# Mutating a minibinder against a Holdemanella oxidoreductase

The starting design is a 64-residue minibinder modelled against an NAD(P)H-dependent oxidoreductase from Holdemanella, or possibly one domain of it. All structures and binding changes here are computed predictions, not measurements.

Target: MKSLVYIDACMRKESRTRRIAEPIISKLSERYTITKFVLNELPLEIVKEDLIQQRLYGNYDPQSLLWAKKICDADRIVIAAPFWDMSYPAALKNFFELCSIGGLVLWM

Starting design: SIKGYEVIGIFAIDSNGNRIYEKATKRTRKFYKDELGITLTEKQALKIVSQIDNIFIFKKLPEN

Backbone model:
């Protein structure tokens, strides 16, 4: 069965965007195995010198490797992203940095 | 965009915070038909677009 990664970047308990996204995910779960990341519930540390130095030596923590593998292997990626402060939530960029996934551009 | 992926999803708000109803409605109708097998009317799609900010959906591109 194909894989889908759902990233819930709705950082509030109540979100109209999440409410629309969830039925879509439920329908897709009929054809995809869903891996869900709720960013509000993750320990999203900002990338700083310690982590940068470890990665220069090729040392990645097991959690970051697992997250990165799930995302990179996914046939679909769905991101529910409310519009905050004239952009997408900072947690989303932070998550992608922790997973070493570059090139995230959500607007043209 | 995400490297190796095509965007096929719903964008209701542009980078300036403005709702892009015509463009977003067209994308929503296409996404529901292509991915969910659901044919939305223009009115149904407009209702969805008016209620969300952005739901980005990426489809993995074929390997060369």
């Amino acid at each position: 069965m194909k894989s889908l990664v759902y990233i819930d970047a709705c950082m509030r308990k109540e979100s109209r965007t999440r409410r629309i996204a969830e039925p879509i995910i439920s329908k897709l779960s009929e054809r995809y195995t869903i891996t869900k990341f709720v960013l509000n519930e993750l320990p999203l540390e900002i990338v700083k010198e310690d982590l940068i130095q470890q990665r220069l030596y090729g040392n990645y923590d097991p959690q970051s490797l697992l997250w990165a593998k799930k995302i990179c292997d996914a046939d679909r990626i769905v991101i529910a992203a409310p519009f905050w402060d004239m952009s997408y939530p900072a947690a989303l960029k932070n998550f992608f940095e922790l997973c070493s996934i570059g090139g995230l551009v959500l607007w043209m | 965009s995400i490297k190796g992926y095509e965007v096929i999803g719903i964008f209701a708000i542009d980078s300036n915070g403005n709702r892009i109803y015509e463009k977003a409605t067209k994308r929503t109708r296409k996404f529901y038909k292509d991915e969910l097998g659901i044919t939305l009317t223009e009115k149904q799609a407009l209702k969805i677009v008016s209620q969300i900010d952005n739901i980005f959906i990426f489809k993995k591109l074929p390997e060369n």

The binder's second strand pairs with a target strand, F56 and F58 forming backbone hydrogen bonds with target I79 and I77. The loop before it lies against target T17, I20, A21 and F83. Binder F31, Y32 and L36, in the first helix, cover target I24, while I2 and Y5 reach target I77.

Each variant is made from, and compared with, the best design so far, called the template. All mutations are in the binder.

## 1. I2→L/F58→Y

I2, in the N-terminal loop, touches target I77 and L104, and F58 rests on target I77 and I79. Predicted affinity is essentially unchanged, so the starting design remains the template. L2 moves to target W107, and binder S1 and K3 gain backbone bonds to target M108 and L106. Y58 keeps the old contacts, as suits a similar ring.

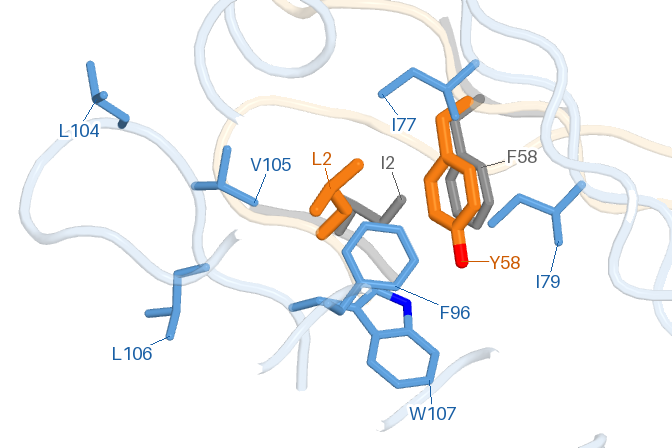
F58→Y and I2→L near target I77, I79 and W107, with old side chains gray, new ones orange and target residues blue. The close-ups each come from a single predicted structure, whose polar contacts are dashed; a bond that most other predictions lack is treated as absent in the text.

## 2. S1→Q/E35→K

S1 has no lasting target contact, while E35, in the first helix, forms a salt bridge with target R76 and a backbone bond to target R31. The modelled interaction gets much weaker, and no reliable pose emerges. A lysine facing arginines could repel them, though the mutations are not separated.

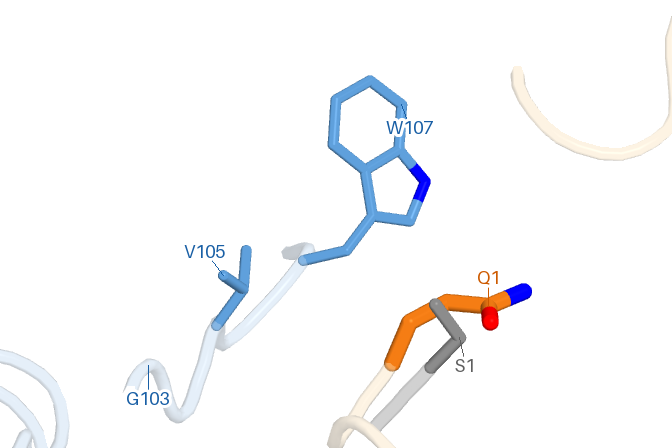
S1→Q beside target G103, V105 and W107.

## 3. Q51→F/F58→E

Q51, in the second helix, leans on target R16, and F58 covers target I77 and I79. This pair is expected to reduce affinity sharply. The binder's placement becomes uncertain, perhaps because glutamate puts a charge against hydrophobic side chains, but F51 may contribute.

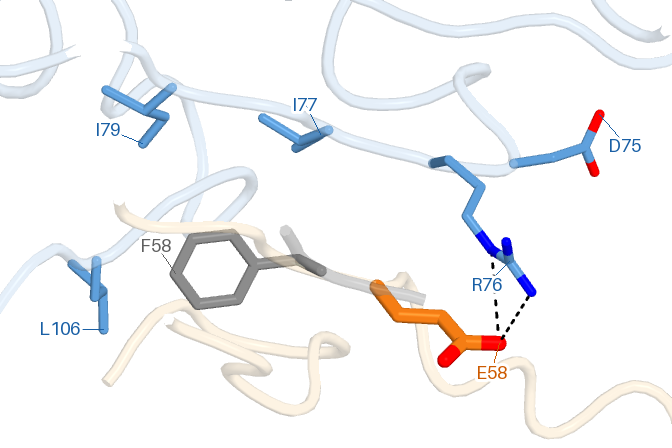
F58→E with target R76, I77 and I79.

## 4. S1→R/I2→V

Both positions lie in the N-terminal loop, where only I2 has steady contacts, with target I77 and L104. The modelled interaction weakens. No dependable pose shows why, although the shorter valine may fill the hydrophobic site less well.

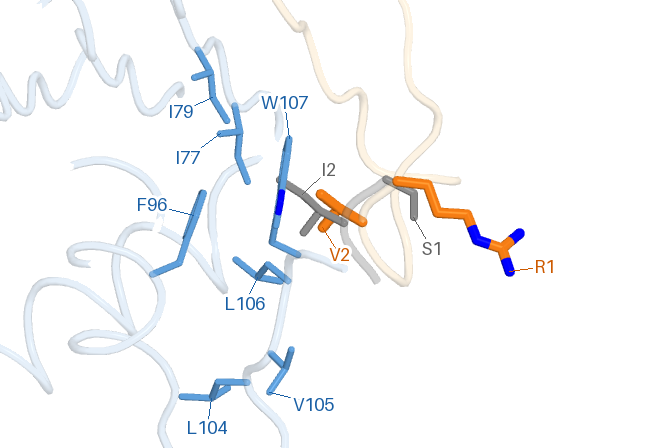
I2→V and S1→R near target I77, F96 and L104.

## 5. I48→N/D53→L

I48, in the second helix, grazes target I20. The loop residue D53 sits against target P82 and F83 and hydrogen-bonds to target T17 and the F83 backbone. Predicted affinity falls steeply, leaving no trustworthy pose. Leucine cannot make a side-chain hydrogen bond, which is one possible cause.

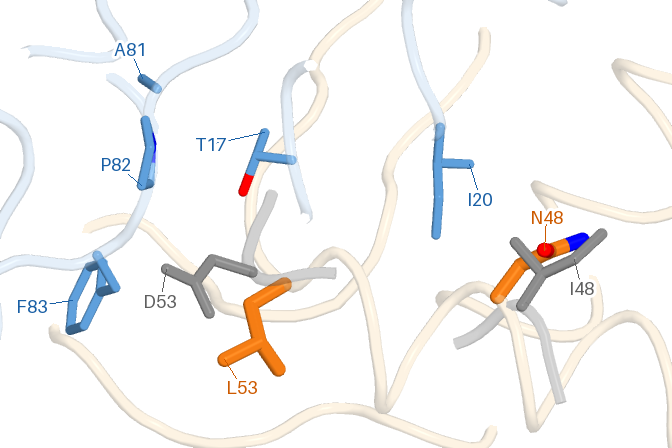
D53→L and I48→N by target I20, P82 and F83.

## 6. I52→A/F58→Y

I52, in the loop before the pairing strand, touches target T17 and I20, and F58 lies on target I77 and I79. The combination is expected to enhance affinity and becomes the template. A52 touches only I20, and Y58 keeps the ring's contacts. A smaller residue may let the loop settle, but neither mutation is tested alone.

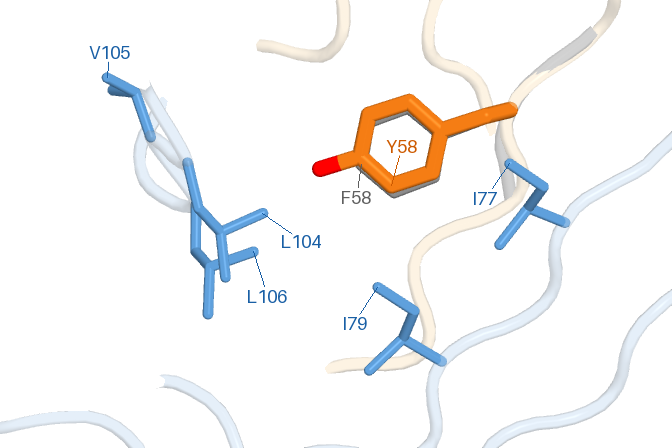
F58→Y against target I77 and I79.

## 7. Y5→I/Y58→W

Y5, in the first strand, hydrogen-bonds to the backbone of target I71 and A74, and both tyrosines touch target I77. The modelled interaction becomes far weaker, without a credible pose. Isoleucine lacks the hydroxyl and tryptophan may be too bulky, so either could be responsible.

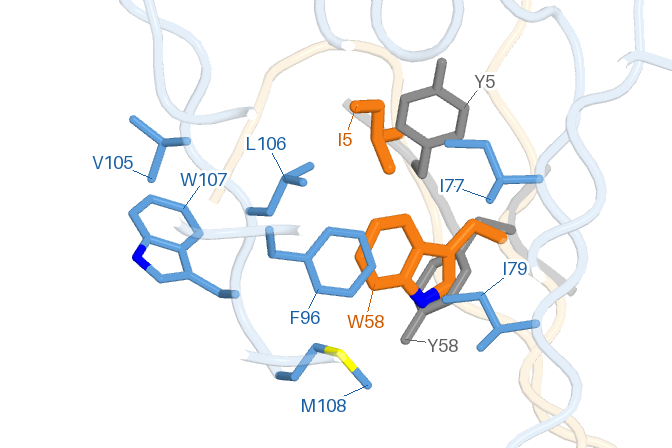
Y58→W and Y5→I around target I77, I79 and F96.

## 8. D14→V/G17→M

Both loop residues brush target F83, and G17 also brushes target M86. The mutations are expected to reduce affinity. Neither new side chain finds a steady partner, and binder I13 loses target F83. Replacing aspartate and flexible glycine may reshape the loop.

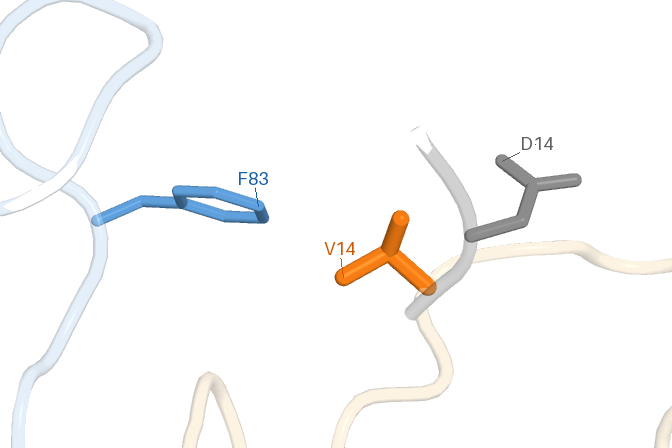
D14→V near target F83, with the old binder laid onto the new pose.

## 9. F56→K

In the template, F56 pairs with target I79 and lies against target I79, A81 and L106. The modelled interaction holds about level, and the template stays. K56 keeps the backbone pairing but loses the packing, suggesting that the ring is dispensable.

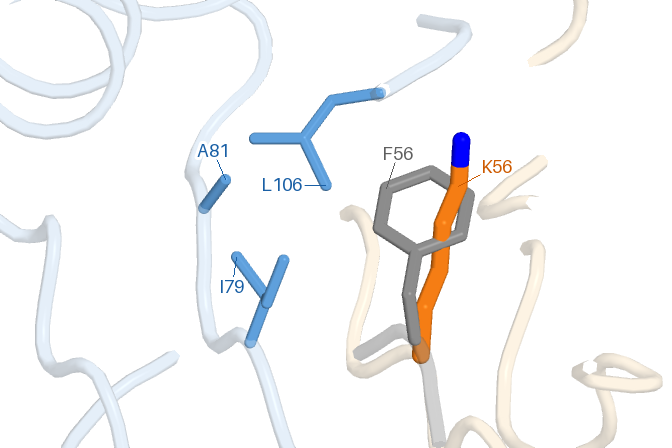
F56→K beside target I79, A81 and L106.

## 10. F11→E

F11, in a loop, rests on target M108. Here the modelled interaction gets stronger, and E11 is carried forward. Glutamate makes no steady target contact, so the benefit is probably indirect. Among other shifts, binder E35 adds a salt bridge to target R31 and binder Y5 settles against target A74.

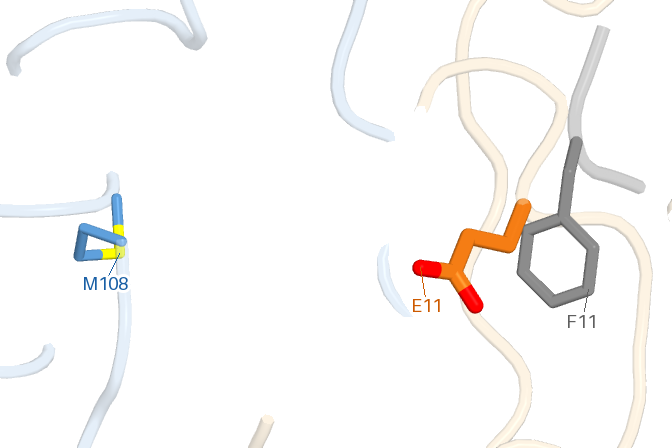
F11→E next to target M108.

## 11. N54→W/I55→F

Just before the pairing strand, N54 shares a backbone bond with target A81 and touches target Y88, while I55 contacts target T17, I20 and A21. A large loss of affinity is predicted. W54 spreads onto target F83 and M108, and F55 leaves T17 and I20 for target I24, V78 and A80. Binder Q51 and A52 lose their packing, so the rings may push the loop out of place.

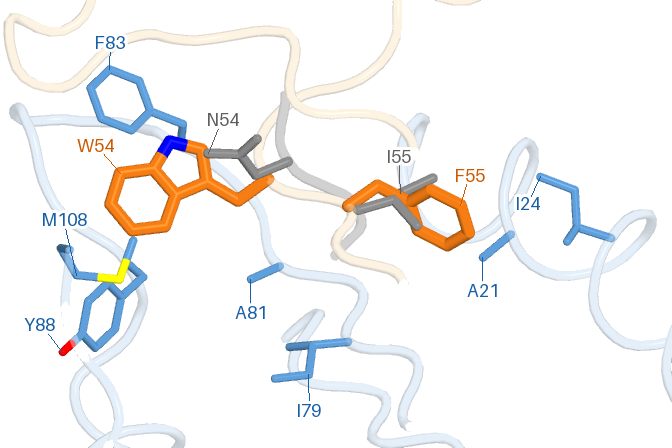
N54→W and I55→F among target A21, I24, F83 and Y88.

## 12. Y5→F/N54→A

Y5 now hydrogen-bonds to the backbone of target I71, C72 and A74, and N54 contacts target A81 and Y88. Expected affinity drops markedly. A54 preserves those contacts, whereas F5 keeps its packing on target A74 and I77 but loses the hydrogen bonds. The missing hydroxyl is the likelier cause, though it is not isolated.

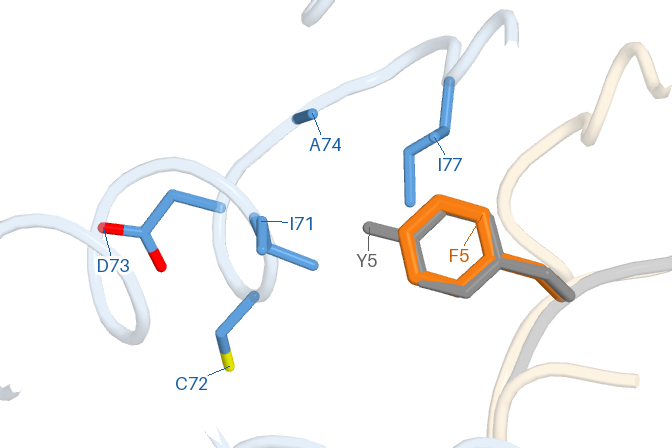
Y5→F facing target I71, C72, A74 and I77.

## 13. K59→R/K60→G

On the pairing strand, K59 lies against the like-charged target R76, and K60 pairs with target D75 and hydrogen-bonds to the backbone of target C72. The modelled interaction is greatly weakened. R59 still touches R76, but G60 retains only the backbone pairing. Losing the lysine's bond and packing may loosen this end of the strand.

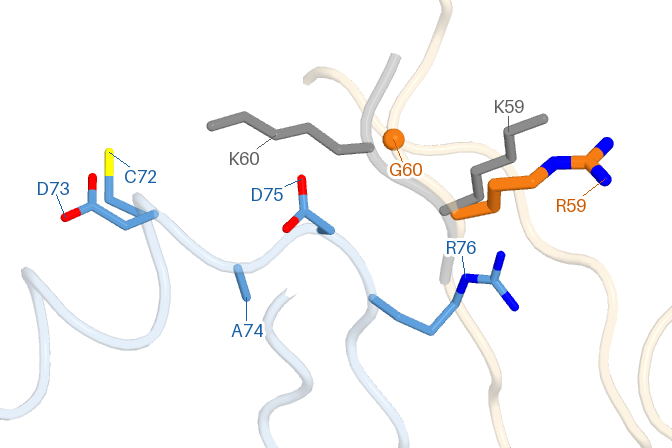
K60→G and K59→R by target C72, D75 and R76.

## 14. I2→W/Y5→N

I2 contacts target I77 and F96, while Y5 bonds to the target backbone at I71, C72 and A74. These mutations are expected to reduce affinity substantially. W2 keeps only I77, and N5 has no lasting contact. Asparagine is polar but probably too short to replace tyrosine, and the bulk of W2 may add to the loss.

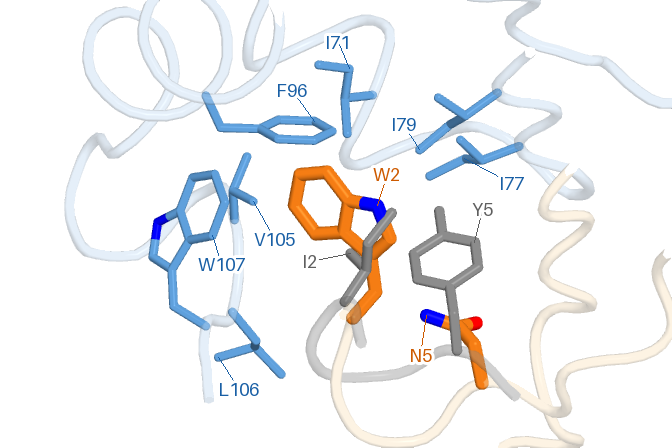
I2→W and Y5→N near target I71, I77 and F96.

## 15. E35→R

E35 forms salt bridges with target R31 and R76. With this single mutation the modelled interaction gets much weaker, and the pose is unresolved. Charge repulsion is the likely reason, consistent with the lysine in variant 2.

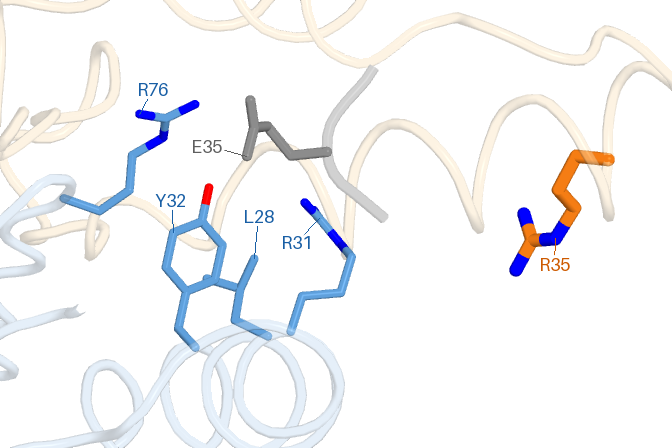
E35→R near target R31 and R76, with the variant laid onto the earlier design's pose.

## 16. D14→N/I55→F

D14 has no steady contact in this template, and I55 fits against target T17, I20 and A21. Predicted affinity is far lower. N14 merely grazes target F83, while F55 shifts toward target I24, V78 and A80, and binder A52 again loses target I20. The repeat of variant 11's pattern suggests that phenylalanine is too large here.

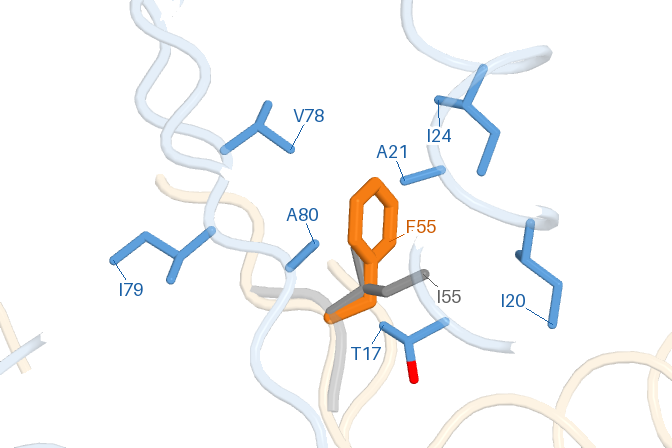
I55→F among target T17, I20, A21, I24 and V78.

## 17. K60→Y

K60 lies along target D75 and bonds to the backbone of target C72. The substitution is expected to reduce affinity strongly. Y60 keeps the pairing and packing with D75, but both it and binder Y5 lack the bond to C72. Together with variant 13, this points to lysine's amino group as the useful feature.

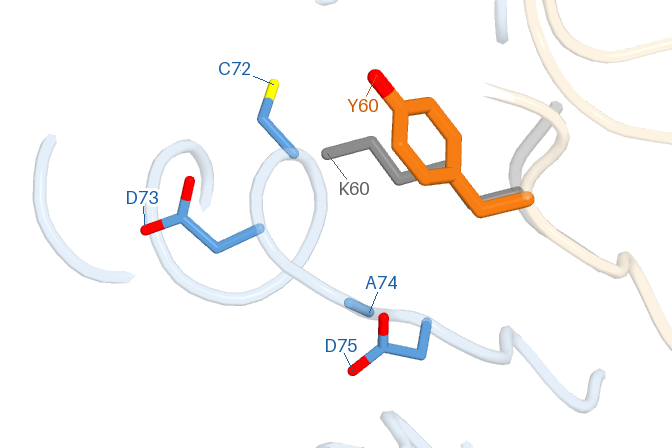
K60→Y beside target C72 and D75.

## 18. L36→I

L36, in the first helix, touches target I24, K27 and L28. Little change in affinity is predicted, and the template is retained. I36 loses I24 but keeps the others, so a similar aliphatic side chain appears sufficient.

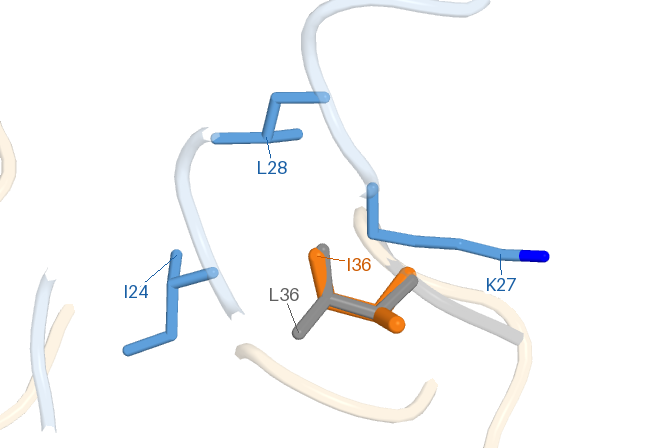
L36→I against target I24, K27 and L28.

## 19. K3→A/F56→R

K3, in the N-terminal loop, skims target G103, while F56 pairs with target I79 and now touches target I79 and Y88. The modelled interaction strengthens, and both mutations are kept. A3 lies against target L106 and forms a backbone bond with it. R56 keeps the strand pairing and adds a hydrogen bond to target Y88. Either gain could explain the result.

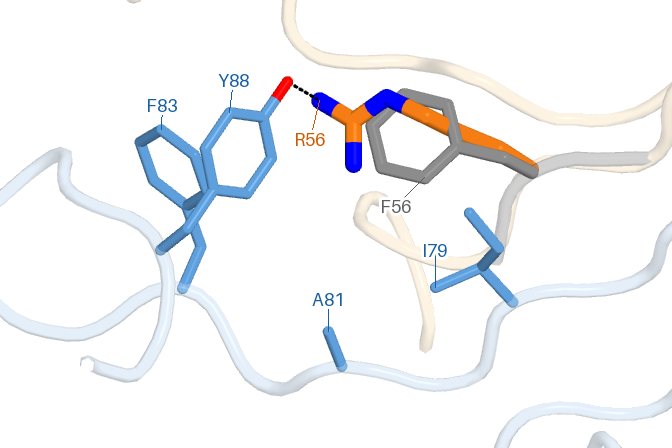
F56→R with target I79, A81, F83 and Y88.

## What the target asks of a binder

Variant 19 is the best design, carrying K3→A/F11→E/I52→A/F56→R/F58→Y. Its interface is predicted with confidence, and its modelled interaction is far stronger than the starting design's.

Final design: SIAGYEVIGIEAIDSNGNRIYEKATKRTRKFYKDELGITLTEKQALKIVSQADNIRIYKKLPEN

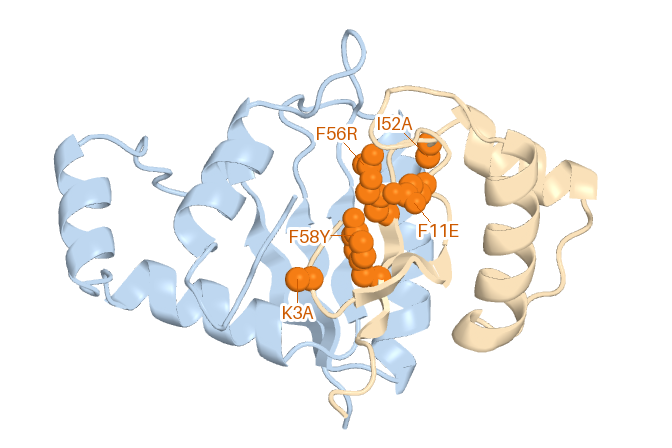
The whole final complex, with the target pale blue, the binder pale orange and side chains that differ from the start as orange spheres.

The predictions favor a binder strand, residues 56 to 60, paired with target D75, I77 and I79. Position 58 suits tyrosine or phenylalanine, while 56 accepts a long basic side chain. Single mutations most clearly support glutamate at 35, facing target R31 and R76, and lysine at 60, bonding to the backbone of target C72. They also favor glutamate over phenylalanine at 11.

Paired mutations suggest keeping tyrosine at 5 for its bonds to the target backbone, isoleucine at 55 against target T17, I20 and A21, and small residues at 3 and 52. Leucine or isoleucine serves at 2 and 36. The predictions argue against positive charge at 35, losing the hydrogen-bonding groups at 5 and 60, and bulky rings at 54 and 55, where a wider spread of contacts accompanies a weaker modelled interaction.